Our target is a bacterial RNA pyrophosphohydrolase, with this sequence: MTSIDPKTVDPQTLPYRACVGLCIFNDRGEVFIAERTDKSGAWQMPQGGINKHEEPRLAALRELKEEIGTAAAEILAEAPEKLRYDFPNYLQYRHGLFRGKYRGQEQTWFALRFTGSEDDICLSGHDGAEAEFSNWRWATLQEAVDLIVEFKRPVYARMAEIFEPIAAALAKGKKPPTL

The starting design is an antibody Fv: VH: DVQLQESGPSLVKPSQTLSLTCSVTGDSIYGGSWSWIRKFPGNRLEYMGYVGYGGTTNYNPSLKSRISITRDTSKNQYYLDLNSVTTEDTATYYCANLFKGYWGQGTLVTVSA VL: DIVLTQSPATLSVTPGNSVSLSCRASQSIDFYVHWYQQKSHESPRLLIKYASQLVSGIPSRFSGSGSGTDFTLSINSVETEDFGMYFCQQPFSPPRTFGGGTKLEIK

The site is largely helical, centred on the target's stretch from R153 to K172, with L83 and R84 on a strand and K174 and P177 in a loop. Numbering runs sequentially along each chain; antibody residues carry VH or VL, and unlabelled residues are the target's. Nobody has measured binding here, so every structure and outcome we discuss is a computed prediction.

At the start, VH Y30 rests on P154, VH Y53 lies against L83, P154 and R158, VH S33 hydrogen-bonds to E161, and VH F99 covers A160, E161 and E164. Further along, VL K49 and VL Y50 meet at E164, VL Y32 sits on P165 and P177, VL F31 spans A168, A169, K172 and K174, and VL D30 pairs with K174.

We begin in CDR-L2 with VL Q53M, which brings a predicted gain. The glutamine has no lasting contact with the target, whereas methionine settles against A168 and K172. A flexible, nonpolar side chain plausibly suits the alanine's methyl group and the lysine's hydrocarbon stem. Although VL Y32 loses its hydrogen bond to the P165 backbone and its contact with P177 in this model, the variant becomes our working design.

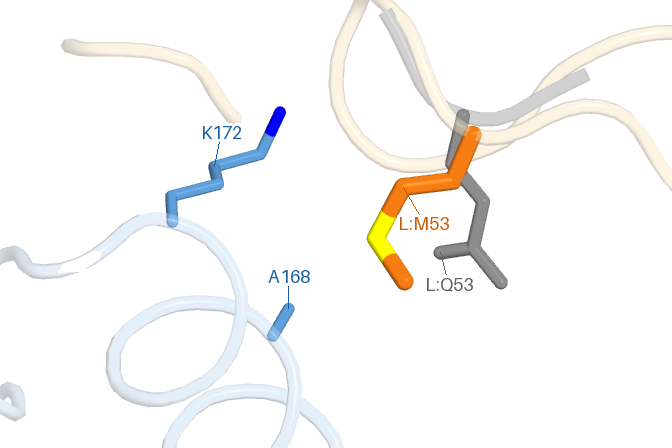
VL Q53M beside A168 and K172, with the old side chain in gray, the new one in orange and target residues in blue. These views use one predicted model apiece and draw its polar contacts as dashes; only those that persist from model to model count as bonds in the text.

Next we pair VH S28G in CDR-H1 with VL Y50D in CDR-L2, and the variant ranks far worse. It cannot be placed on the target with confidence, so we have no new contacts to read. VH S28 has no steady contact to lose, but VL Y50 hydrogen-bonds to E164 and lies across E164, P165 and A168. Aspartate would remove that ring and bring negative charge near a glutamate. That is a likely cause, though we cannot separate the mutations. We keep neither.

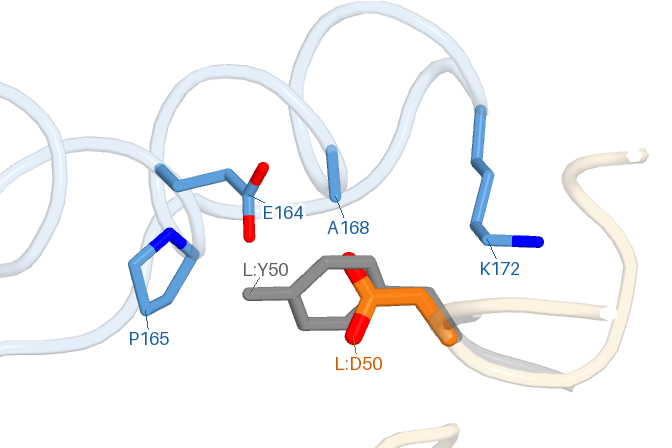
VL Y50D with E164, P165, A168 and K172, the variant overlaid on the earlier design's pose.

With VH G32F, in CDR-H1, the design is predicted to bind better. Glycine only grazes P154, R158 and E161, while the phenyl ring lies against A157 and E161. Those residues are about a helical turn apart, and the ring probably fills the space over the small alanine. We carry it forward.

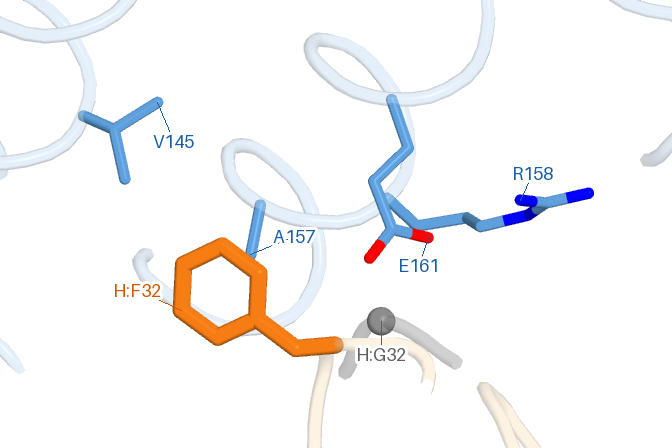
VH G32F with V145, A157, R158 and E161.

Staying in that loop, we combine VH Y30S and VH G31Y, for a predicted gain. The tyrosine at VH 30 rests on P154, and its serine replacement hardly reaches it. At VH 31, a glycine that skims the helix gives way to a ring against R153 and P154. VH Y53 also picks up V155. The loop may sit more comfortably this way, but neither mutation can take the credit alone. Both join the working design.

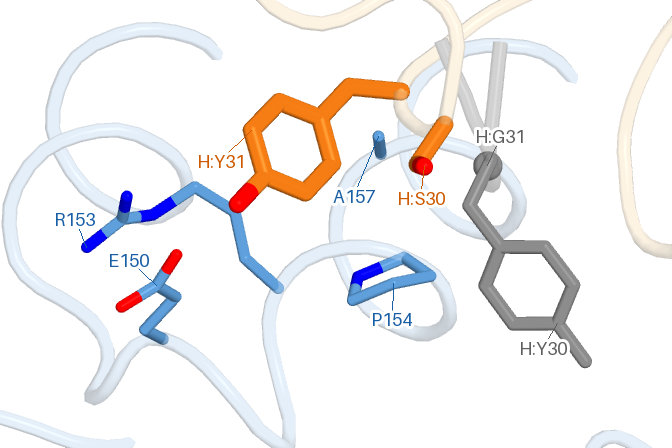
VH Y30S and VH G31Y with E150, R153, P154 and A157.

Now take VL Y50R by itself: a large predicted loss. Arginine forms a salt bridge with E164 and still touches A168, but gives up the tyrosine's packing on E164 and P165 and the backbone hydrogen bond to K172. Meanwhile VL K49 loses its own bridge to E164, and VL M53 comes away from A168 and K172. Contacts gained elsewhere, including the restored VL Y32 hydrogen bond, do not compensate. The ring seems to support a whole neighbourhood in a way that charge cannot, and tyrosine stays.

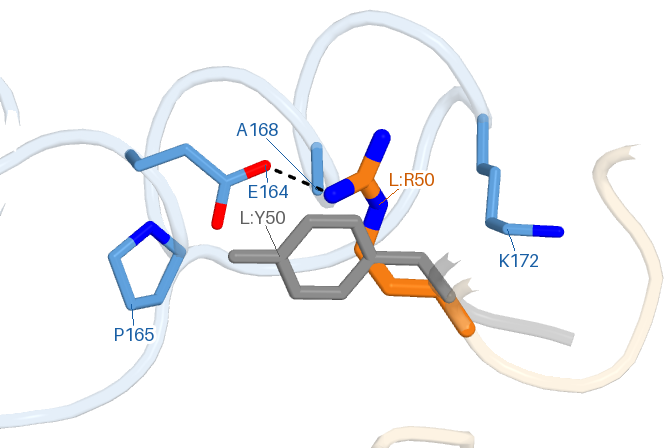
VL Y50R with E164, P165, A168 and K172.

VH Y31F leaves the ranking essentially where it is. Phenylalanine lies on R153 and P154 just as tyrosine does, and VH F32 additionally reaches V145. The hydroxyl appears dispensable, but the working design is unchanged.

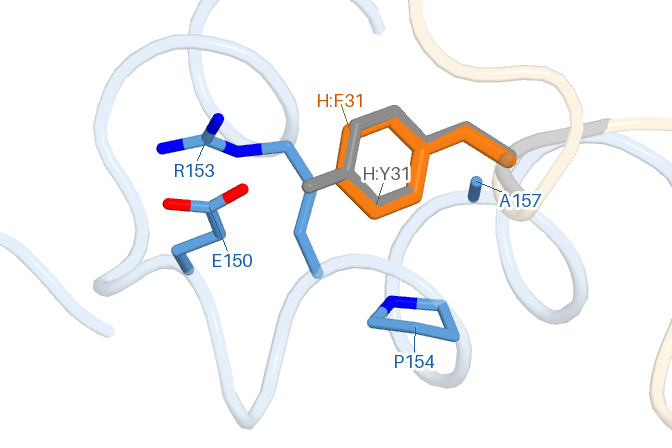
VH Y31F with E150, R153, P154 and A157.

Putting VH S30T together with VL F31W, in CDR-L1, gives no clear predicted change. Threonine, like serine, only brushes P154, and tryptophan covers the same A168, A169, K172 and K174 as phenylalanine. VH F32 gains V145, while VH Y53 loses V155 and VL D30 loses its bridge to K174. The larger ring seems to fit without adding anything, and we pass over both mutations.

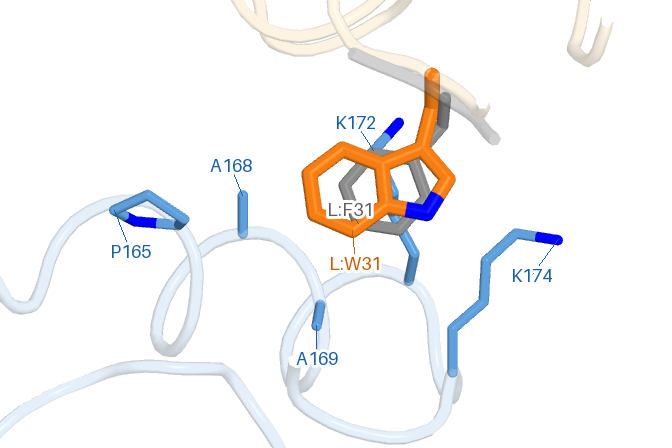
VL F31W with P165, A168, A169, K172 and K174.

What about VH Y31S? It ranks about the same. Serine makes only glancing contact with R153, P154 and A157, VH F32 again reaches V145, and VH K100 loses a contact it has with Q142 in the working design. So the ring at VH 31 looks unnecessary. The earlier gain might reflect replacing the glycine, or removing the tyrosine at VH 30; the contacts do not settle it. We retain VH Y31.

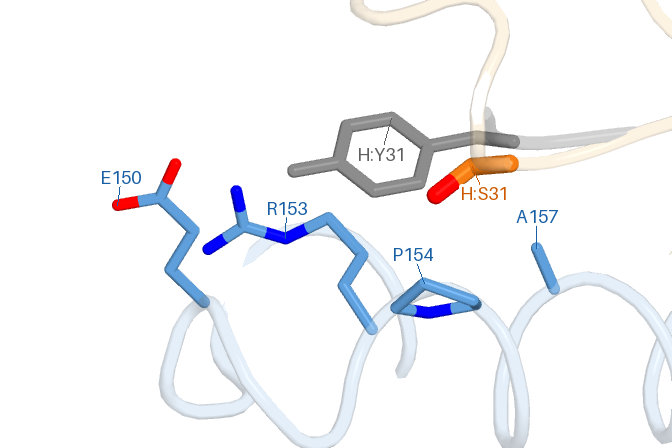
VH Y31S with E150, R153, P154 and A157.

In CDR-H3, VH F99Y with VH K100H is predicted to bind about as well as the working design. Tyrosine keeps the phenylalanine's footprint on A160, E161 and E164. Histidine lies against Q142 as lysine does and adds a hydrogen bond, which may be worth little where water can compete. Neither is adopted.

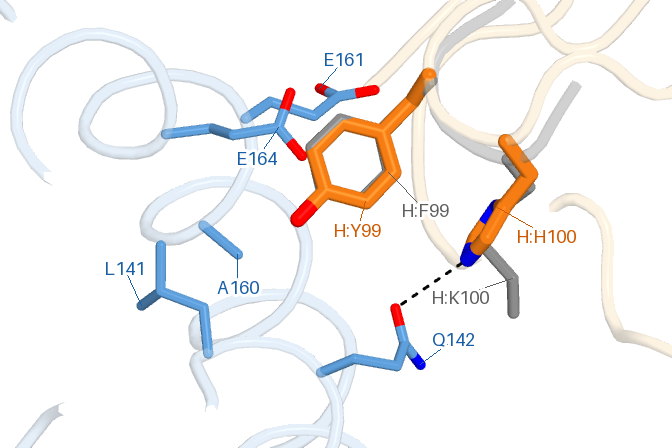
VH F99Y and VH K100H with L141, Q142, A160, E161 and E164.

For VH S33R in CDR-H1 combined with VL F31Q, we see a large predicted loss. Arginine keeps the backbone hydrogen bond to E161, but loses the one from the serine hydroxyl and brings positive charge close to R158. Glutamine abandons the ring's broad patch from A168 to K174, scarcely reaching K174 alone. The VL D30 salt bridge goes too, as do the contacts of VL M53 with K172 and VH K100 with Q142. Either mutation could be costly, and we drop both.

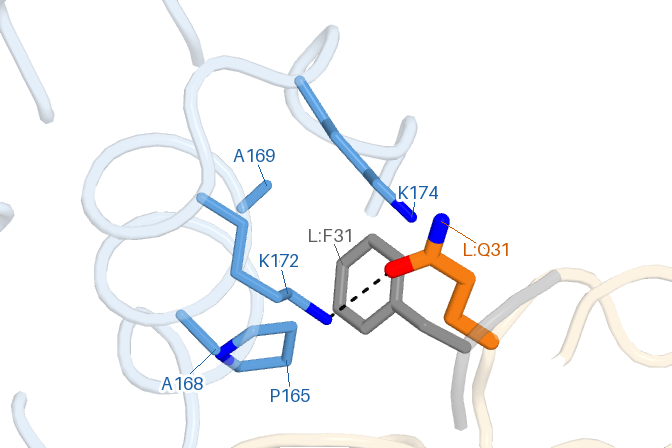
VL F31Q with P165, A168, A169, K172 and K174.

VL Y32F, in CDR-L1, makes no real difference to the ranking. In the current working design the tyrosine again touches both P165 and P177, and phenylalanine does likewise. Aromatic rings pack well against prolines, which probably matters more here than the hydroxyl. We stay with tyrosine.

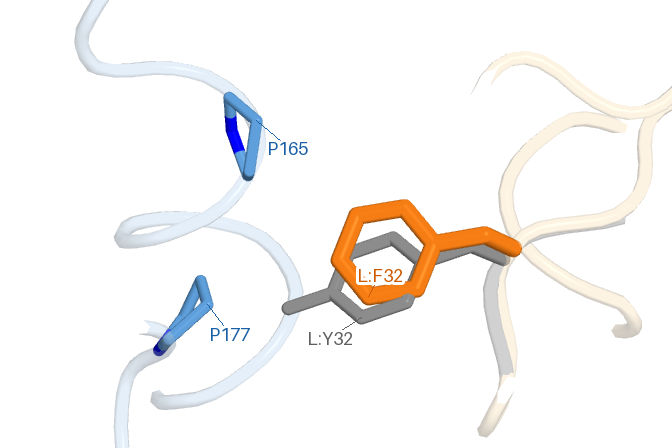
VL Y32F with P165 and P177.

On its own, VH S33N ranks worse. Asparagine touches E161 and preserves the backbone hydrogen bond, but, like arginine, fails to reproduce the side-chain bond. Serine's short hydroxyl appears to have just the right reach, so it remains.

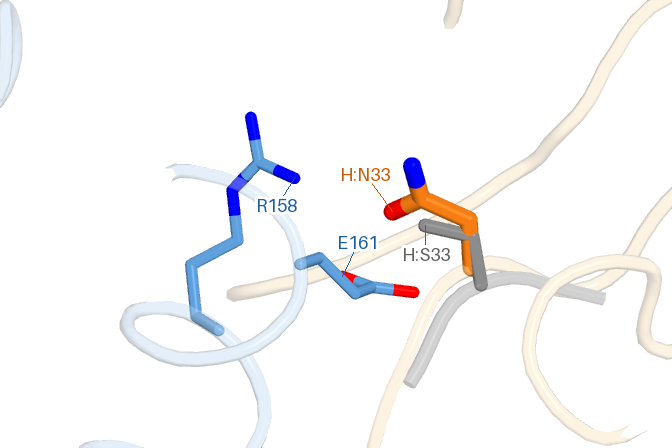
VH S33N with R158 and E161.

The prediction for VH K100N is level with the working design. Lysine's packing against Q142 is traded for a hydrogen bond. As with histidine, that bond brings no evident advantage, and we leave lysine in place.

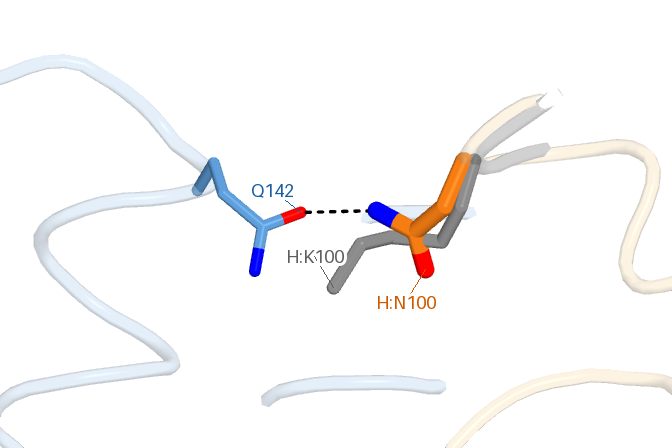
VH K100N with Q142.

Pairing VH F32G with VL S52T, in CDR-L2, gives a design predicted to bind worse. Threonine maintains the serine's hydrogen bond to K172, whereas glycine leaves A157 and E161 almost uncovered, and VH K100 loses Q142. Since adding this ring helped on its own, its removal is the likelier cause. Neither mutation is kept.

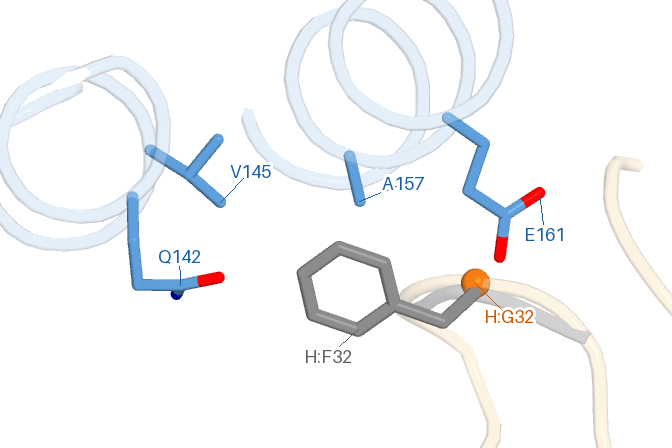
VH F32G with Q142, V145, A157 and E161.

That leaves our best design, carrying VH Y30S, VH G31Y, VH G32F and VL Q53M. It ranks far better than the start, and its interface is predicted with confidence: VH: DVQLQESGPSLVKPSQTLSLTCSVTGDSISYFSWSWIRKFPGNRLEYMGYVGYGGTTNYNPSLKSRISITRDTSKNQYYLDLNSVTTEDTATYYCANLFKGYWGQGTLVTVSA VL: DIVLTQSPATLSVTPGNSVSLSCRASQSIDFYVHWYQQKSHESPRLLIKYASMLVSGIPSRFSGSGSGTDFTLSINSVETEDFGMYFCQQPFSPPRTFGGGTKLEIK

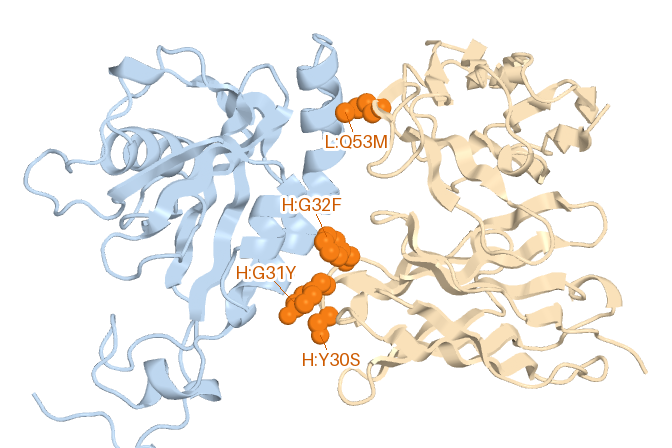
The whole final complex, with the target in pale blue, the antibody in pale orange and side chains that differ from the start as orange spheres.

So what does this target want? The predictions favor nonpolar cover along its helical surface: phenylalanine at VH 32 over A157, methionine at VL 53 over A168 and K172, and tyrosine at VL 50 across E164 and P165. They also favor a small hydroxyl at VH 33 for E161. Rings at VH 99, VL 31 and VL 32 carry further packing and tolerate the aromatic swaps tried. VH Y53 and the salt bridges from VL K49 and VL D30 complete the modelled interface, though none is mutated here. VH 31 and VH 100 are permissive, with a small residue sufficient at VH 30.

The predictions argue against charge at VL 50, longer side chains at VH 33, glycine at VH 32 and, less certainly, losing the ring at VL 31. Here an added hydrogen bond or salt bridge does not by itself improve a design, especially when it costs a well-seated ring.